Researcher: A methionine on a short helix of the target, a bacterial iron-sulfur cluster assembly protein, meets two helices of a 75-residue minibinder. I want to understand what the surface around it asks of a partner.

The target sequence is: MFDPNKPIVTLTDKAALHVQSLMNKAESDVIGLRVGIKTTGCSGMQYDVQFATEQKPFEDKVEEKGVTLFIDPTAVMFLIGSEMDWQEDKFAARFVFNNPNEIARCGCGESFSVAS

The starting binder is: GPYDPLLLKVIKAFKSELKLAKKTRLFSAKNLYIAAIYLKRKIKKIEKKKVSKSVLNQFYKVYDEIRDLFEELNQ

Structure prediction before any mutation:
Amino acid sequence: MFDPNKPIVTLTDKAALHVQSLMNKAESDVIGLRVGIKTTGCSGMQYDVQFATEQKPFEDKVEEKGVTLFIDPTAVMFLIGSEMDWQEDKFAARFVFNNPNEIARCGCGESFSVAS
Amino acid sequence: GPYDPLLLKVIKAFKSELKLAKKTRLFSAKNLYIAAIYLKRKIKKIEKKKVSKSVLNQFYKVYDEIRDLFEELNQ
């Protein structure tokens, strides 16, 4: 039986530390990050990560490793079973979502934006 | 209801993923099970809100489709 208290999205320690760093610099009314999905011309879908000042209707709240994520309900089916990580390479630093149980589908990069 | 537009987008997202899963047969039974449990809980929360019967019934239908696909993949 699936653990009913296990969150639909988890975080690596690296991702949690980076979220914590962002929260330390954020405006005082920011309470976490919102994870959603947006359409792109490249792969069709990208994850979208923004600051959140409140929980919106029907969002899931994930509280793990000292950080808070709000999951946009339209993104849930893409995110179930995934692990949020922080990845840096020569070209970019970004949040990525890895799903070890996901069938082959383009899960390439995401954009990070700051919502005001 | 005031939430109907948001919830219709959610339904569309689930239906799109299910359509792809059915065509490709490349879908995790574990993730289908997690989705079913998630939807069952979410439906209980939606029932407490101002949502049209039509939208709510579409969520019931999506839940049934996920359950049926999960059962099909385990046969």

Modeller: Every structure and outcome here is a prediction, with no binding measurements behind it. That methionine is the target's Met77, touched by binder residues Phe14, Glu17, Phe27 and Ala35. The binder also gathers side chains around the target's Phe58, and its second helix reaches the target's Phe2 and Pro4.

Researcher: With the starting binder as the baseline, what does Leu18 to Ile do in the first helix?

Modeller: It ranks about the same, so Leu18 stays. Neither side chain keeps a lasting contact with the target, and moving the branch closer to the backbone apparently changes little at the interface.

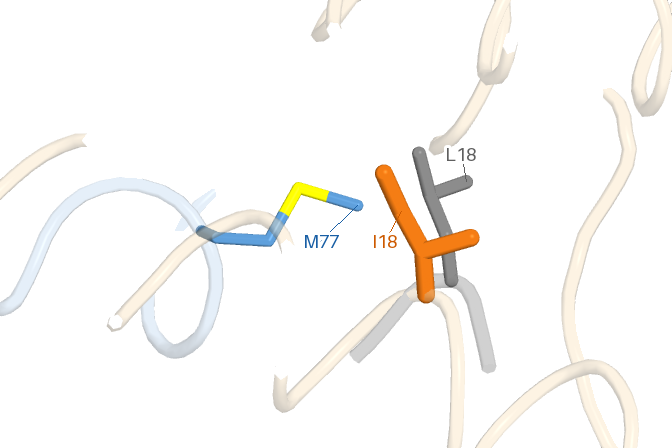
Leu18 to Ile is shown near the target's Met77, with the old side chain gray, the new one orange and the target residue blue. In every panel, a dashed line is a polar contact in that particular model; the text goes by what most predictions agree on, which may be fewer bonds.

Researcher: What about Tyr3 to Trp, near the start of that helix?

Modeller: Predicted binding is essentially unchanged, and the edit is dropped. Both rings lie against the target's Pro57 and Phe58, so the larger one finds no new partner. A hydrogen bond appears between binder Asn31 and target Asn101, without evident benefit.

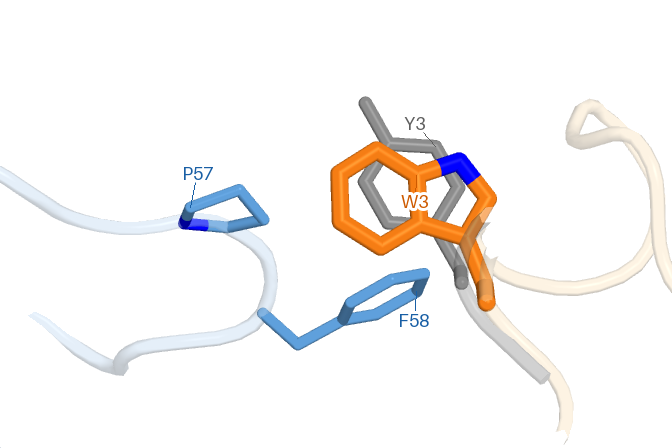
Tyr3 to Trp is shown with the target's Pro57 and Phe58.

Researcher: And Ile46 to Leu, in the second helix?

Modeller: The design is level with the baseline, which keeps Ile46. Either isomer supplies a hydrophobic surface for the target's Phe58. Binder Leu18 also comes against target Met77, but the ranking does not reflect it.

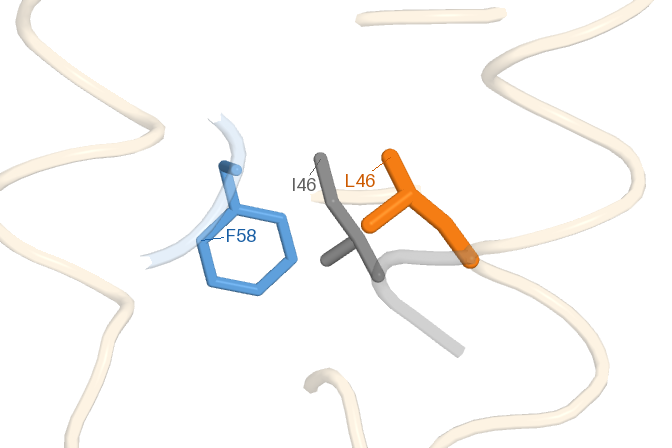
Ile46 to Leu appears beside the target's Phe58.

Researcher: How does Lys30 to Glu fare, earlier in the second helix?

Modeller: It ranks far better and becomes the baseline. Lysine only grazes the target's Asn101, whereas glutamate rests against the target's Phe2 and forms a salt bridge with its Lys6. Binder Ala29, Tyr33 and Tyr38 gain contacts with target Phe2, Pro4 and Ile8, respectively, while binder Ile34 loses Phe2. My inference is that removing a positive charge near Lys6 lets this helix settle against the target's N-terminal loop.

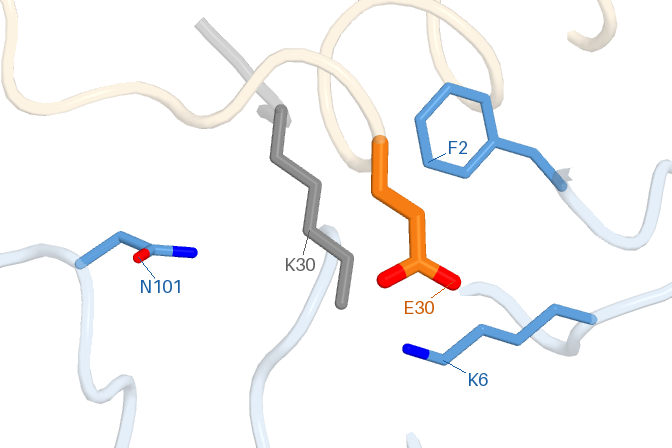
Lys30 to Glu is shown among the target's Phe2, Lys6 and Asn101.

Researcher: With Glu30 in place, what comes of Ala21 to Ile in the first helix?

Modeller: The edit is predicted to improve binding, and it is carried forward. Alanine has no persistent target contact, while isoleucine just reaches the target's Met77. Binder Ala29 meanwhile loses its packing against target Phe2. Extra hydrophobic bulk may help fill space beside the methionine, but so faint a contact does not fully explain the gain.

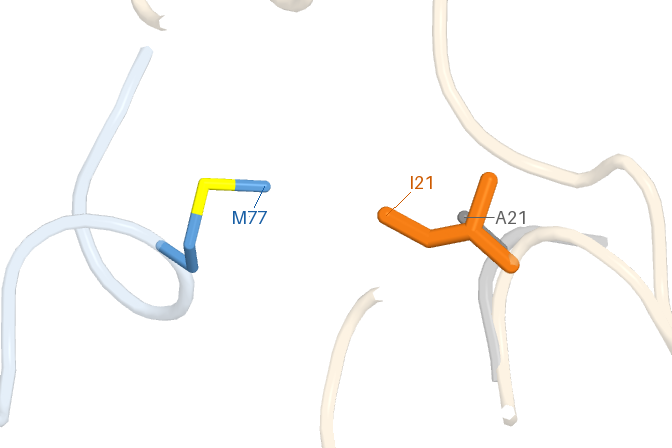
Ala21 to Ile is drawn with the target's Met77.

Researcher: What happens with Phe14 to Tyr, also in the first helix?

Modeller: The modelled interaction gets stronger, so Tyr14 joins the baseline. Both rings sit against the target's Val76 and Met77, and the added hydroxyl shows no hydrogen bond to the target. The differences lie elsewhere: binder Leu6, Phe27 and Ile37 pick up target Phe58, Ile80 and Pro4, respectively. Binder Tyr38 gives up its hydrogen bond to target Asp60 and its packing against Asp60 and Val76. A small shift in how the whole binder sits may account for the benefit.

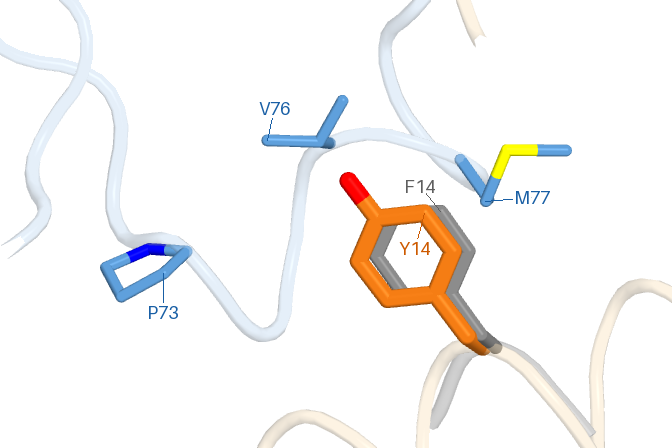
Phe14 to Tyr is shown with the target's Pro73, Val76 and Met77.

Researcher: And Leu20 to Tyr, further along that helix?

Modeller: It is neither superior nor inferior by the score, and Leu20 remains. Both residues lean on the target's Arg105. An aromatic ring can interact favorably with arginine, but here it seems to offer nothing beyond what leucine provides.

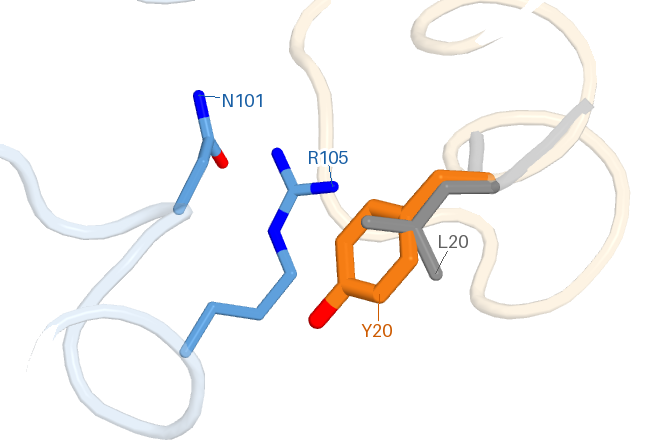
Leu20 to Tyr appears with the target's Asn101 and Arg105.

Researcher: Returning to position 30, what does Glu30 to Leu do?

Modeller: The ranking hardly moves, so the baseline keeps Glu30. Leucine cannot form the salt bridge, but it lies against both Phe2 and Lys6 of the target. Binder Leu26 gains target Ala104, while binder Tyr14 and Tyr33 lose target Val76 and Pro4, respectively. The salt bridge therefore looks dispensable. Glutamate and leucine both reach Phe2 and lack a positive charge, which may be what separates them from lysine.

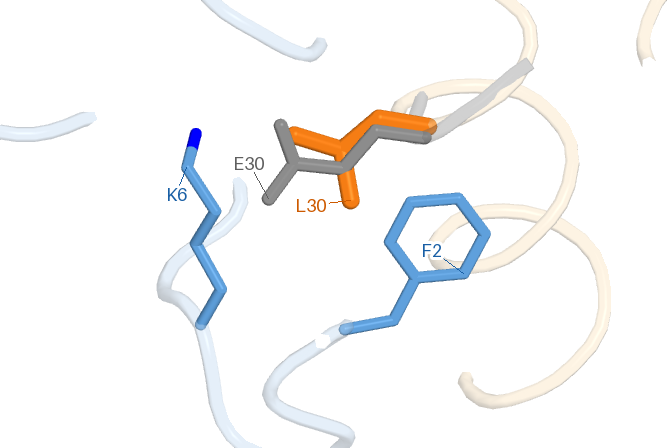
Glu30 to Leu is shown beside the target's Phe2 and Lys6.

Researcher: How about Ile46 to Val?

Modeller: The modelled interaction holds steady, and Ile46 is retained. Valine is one carbon smaller yet still touches the target's Phe58. Together with the leucine result, this suggests that the exact shape of the aliphatic side chain matters little here.

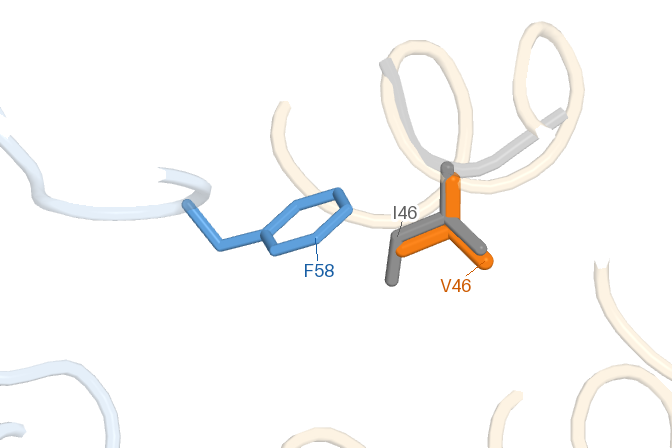
Ile46 to Val is drawn next to the target's Phe58.

Researcher: What follows from Tyr38 to Arg, in the middle of the second helix?

Modeller: This design ranks alongside the baseline and is set aside. Like tyrosine, arginine hydrogen-bonds to the backbone of the target's Lys6 and contacts its Ile8, plausibly because it too carries a donor at the end of a long side chain. Binder Arg41 loses its hydrogen bond to the backbone of target Pro4, at no apparent net cost.

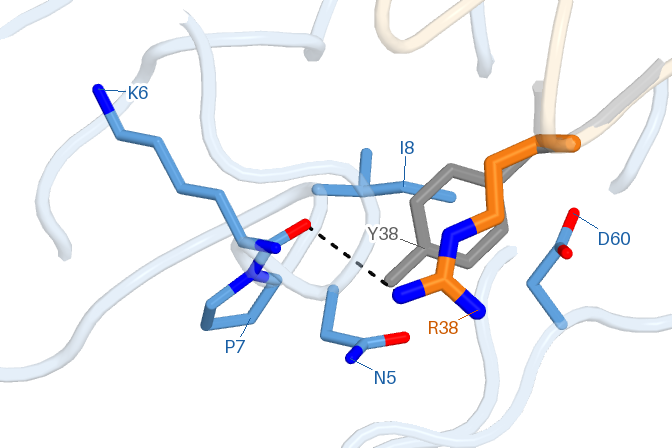
Tyr38 to Arg is shown with the target's Asn5, Lys6, Pro7, Ile8 and Asp60.

Researcher: And Leu6 to Ser, back in the first helix?

Modeller: No real change in binding is predicted, and Leu6 stays. Leucine touches the target's Phe58, whereas the small, polar serine has no stable target contact. Several other binder side chains surround that ring, which probably makes this one expendable.

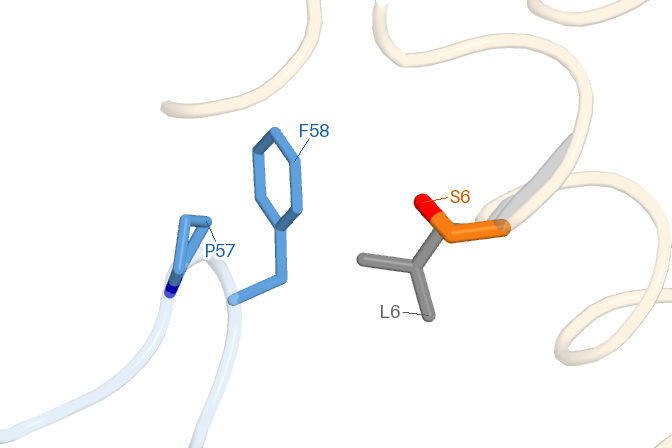
Leu6 to Ser appears near the target's Pro57 and Phe58.

Researcher: What about Phe27 to Met, in the loop between those helices?

Modeller: The two designs are comparable by the score, so Phe27 is kept. Phenylalanine spans the target's Met77, Ile80 and Asn101, while methionine holds only Ile80. Binder Ala29 regains its packing against target Phe2. A flexible hydrophobic residue may be enough in this loop, or the changes may offset each other.

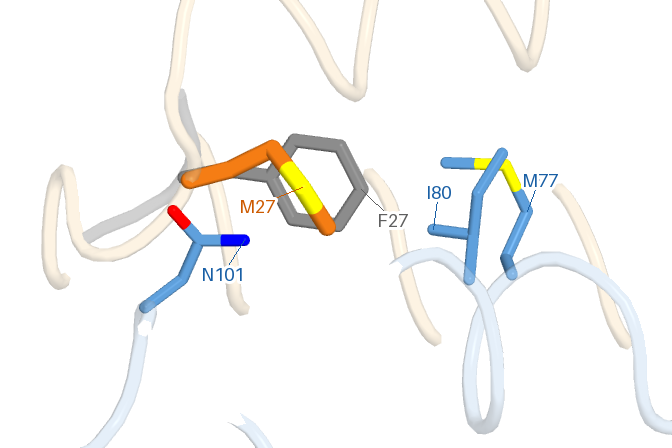
Phe27 to Met is shown among the target's Met77, Ile80 and Asn101.

Researcher: How does Tyr38 to Asp compare?

Modeller: It ranks much the same, leaving Tyr38 in place. Aspartate keeps the contact with the target's Ile8, loses the hydrogen bond to its Lys6 backbone and brings a negative charge close to its Asp60. Those last two changes would normally be unfavorable, so the contacts do not explain the tolerance.

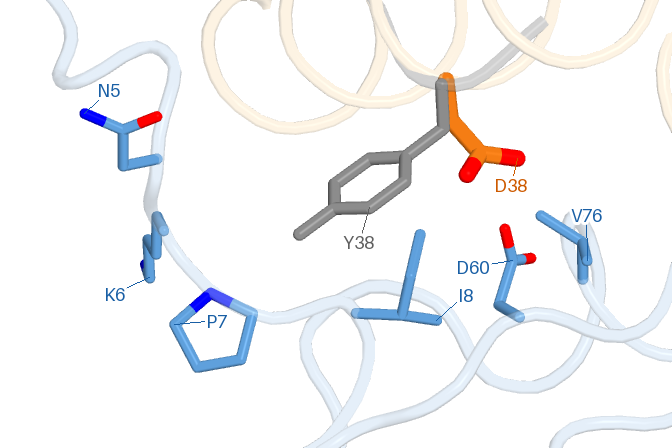
Tyr38 to Asp is drawn with target residues including Lys6, Ile8 and Asp60.

Researcher: What does Ala29 to Val do at the start of the second helix?

Modeller: Computed binding stays about where it is, and the edit is not adopted. Alanine only brushes the target's Phe2, and valine makes fuller contact. Binder Glu30 and Tyr33 already meet that ring, so further cover may add little.

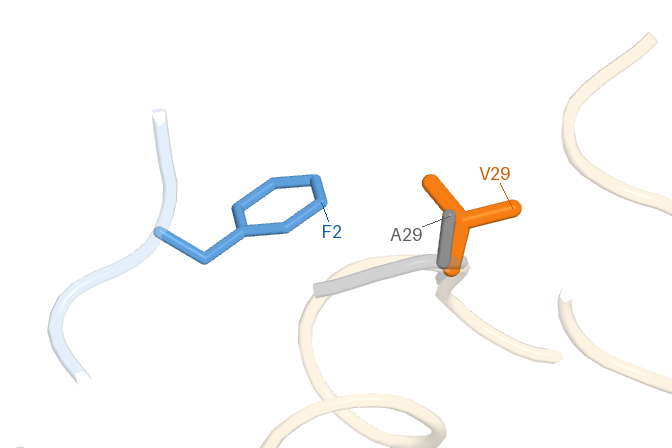
Ala29 to Val is shown beside the target's Phe2.

Researcher: And Ala29 to Ser?

Modeller: Again the ranking is about even, and Ala29 remains. Serine skims the target's Phe2 just as alanine does, while binder Leu6 loses touch with target Phe58. Position 29 seems to accept small residues, whether polar or hydrophobic.

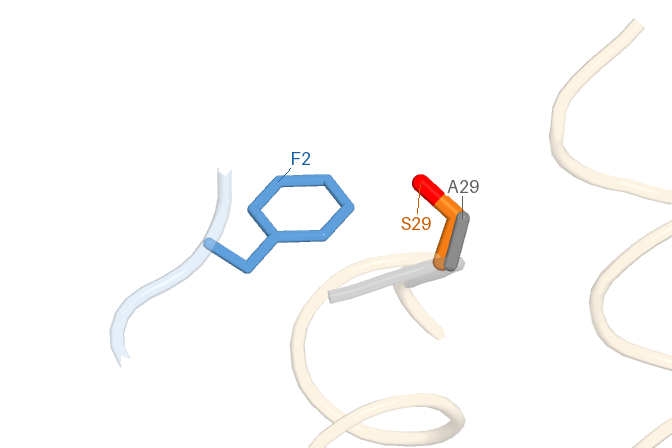
Ala29 to Ser appears with the target's Phe2.

Researcher: What is the effect of Asn31 to Tyr, in the same helix?

Modeller: The modelled interaction is about as strong as before, so Asn31 stays. Asparagine contacts the target's Ile80. Tyrosine keeps that contact, adds the target's Met77 and Asn101, and hydrogen-bonds to the Met77 backbone. Binder Ala29 and Ile66 also gain target Phe2 and Met77, respectively. However, binder Phe27 loses target Met77 and Ile80, and binder Tyr14 loses target Val76. The new ring seems largely to take over surface that a neighbor already covers.

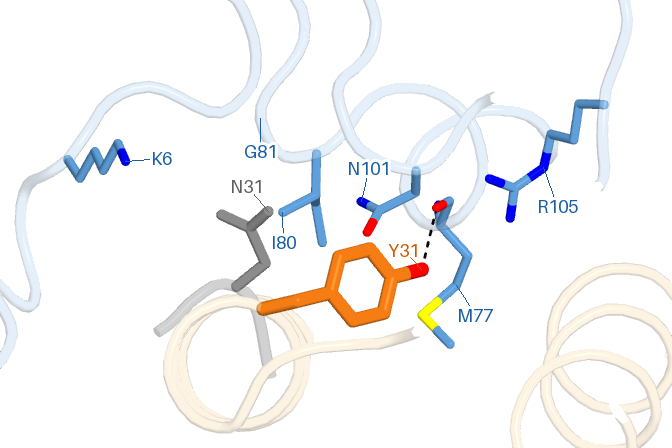
Asn31 to Tyr is shown with target residues including Met77, Ile80 and Asn101.

Researcher: Which design is best overall?

Modeller: The one combining Lys30 to Glu, Ala21 to Ile and Phe14 to Tyr. It ranks far better than the start, and its interface is predicted with confidence.

Its sequence is: GPYDPLLLKVIKAYKSELKLIKKTRLFSAENLYIAAIYLKRKIKKIEKKKVSKSVLNQFYKVYDEIRDLFEELNQ

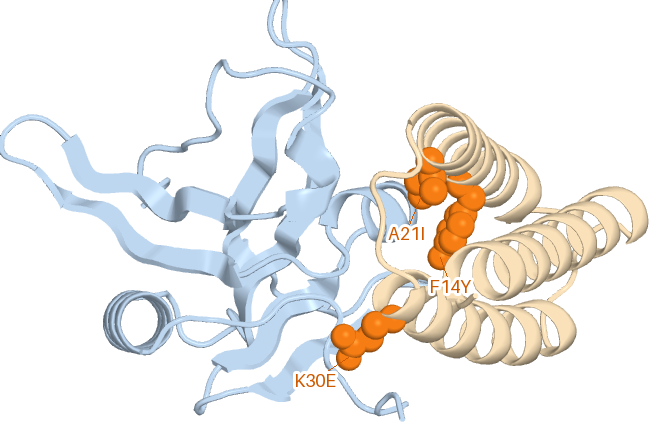
The whole final complex is shown with the target pale blue, the binder pale orange and the side chains that differ from the start as orange spheres.

Researcher: So what does this target want from a binder?

Modeller: The predictions favor cover over three patches. Around the target's Met77, they prefer tyrosine to phenylalanine at binder position 14 and isoleucine to alanine at 21, alongside the binder's hydrophobic Phe27 and Ala35. At the target's N-terminal loop, they favor a residue at binder position 30 that reaches Phe2 and suits Lys6, either glutamate or leucine. At the target's Phe58, tyrosine or tryptophan serves at binder position 3, and any of the branched aliphatic residues at 46.

Polar links accompany this packing. Binder Glu17 pairs with target Arg105, binder Lys42 pairs with target Asp60, and binder Arg41 hydrogen-bonds to the target's Asn5 and Pro4 backbone, although no edit here isolates their worth. Binder positions 6, 29 and 38 tolerate quite different side chains.

The main thing to avoid is lysine at binder position 30, and by inference other positive charges there. The predictions also give little reason to enlarge a side chain merely to touch surface that its neighbors already cover.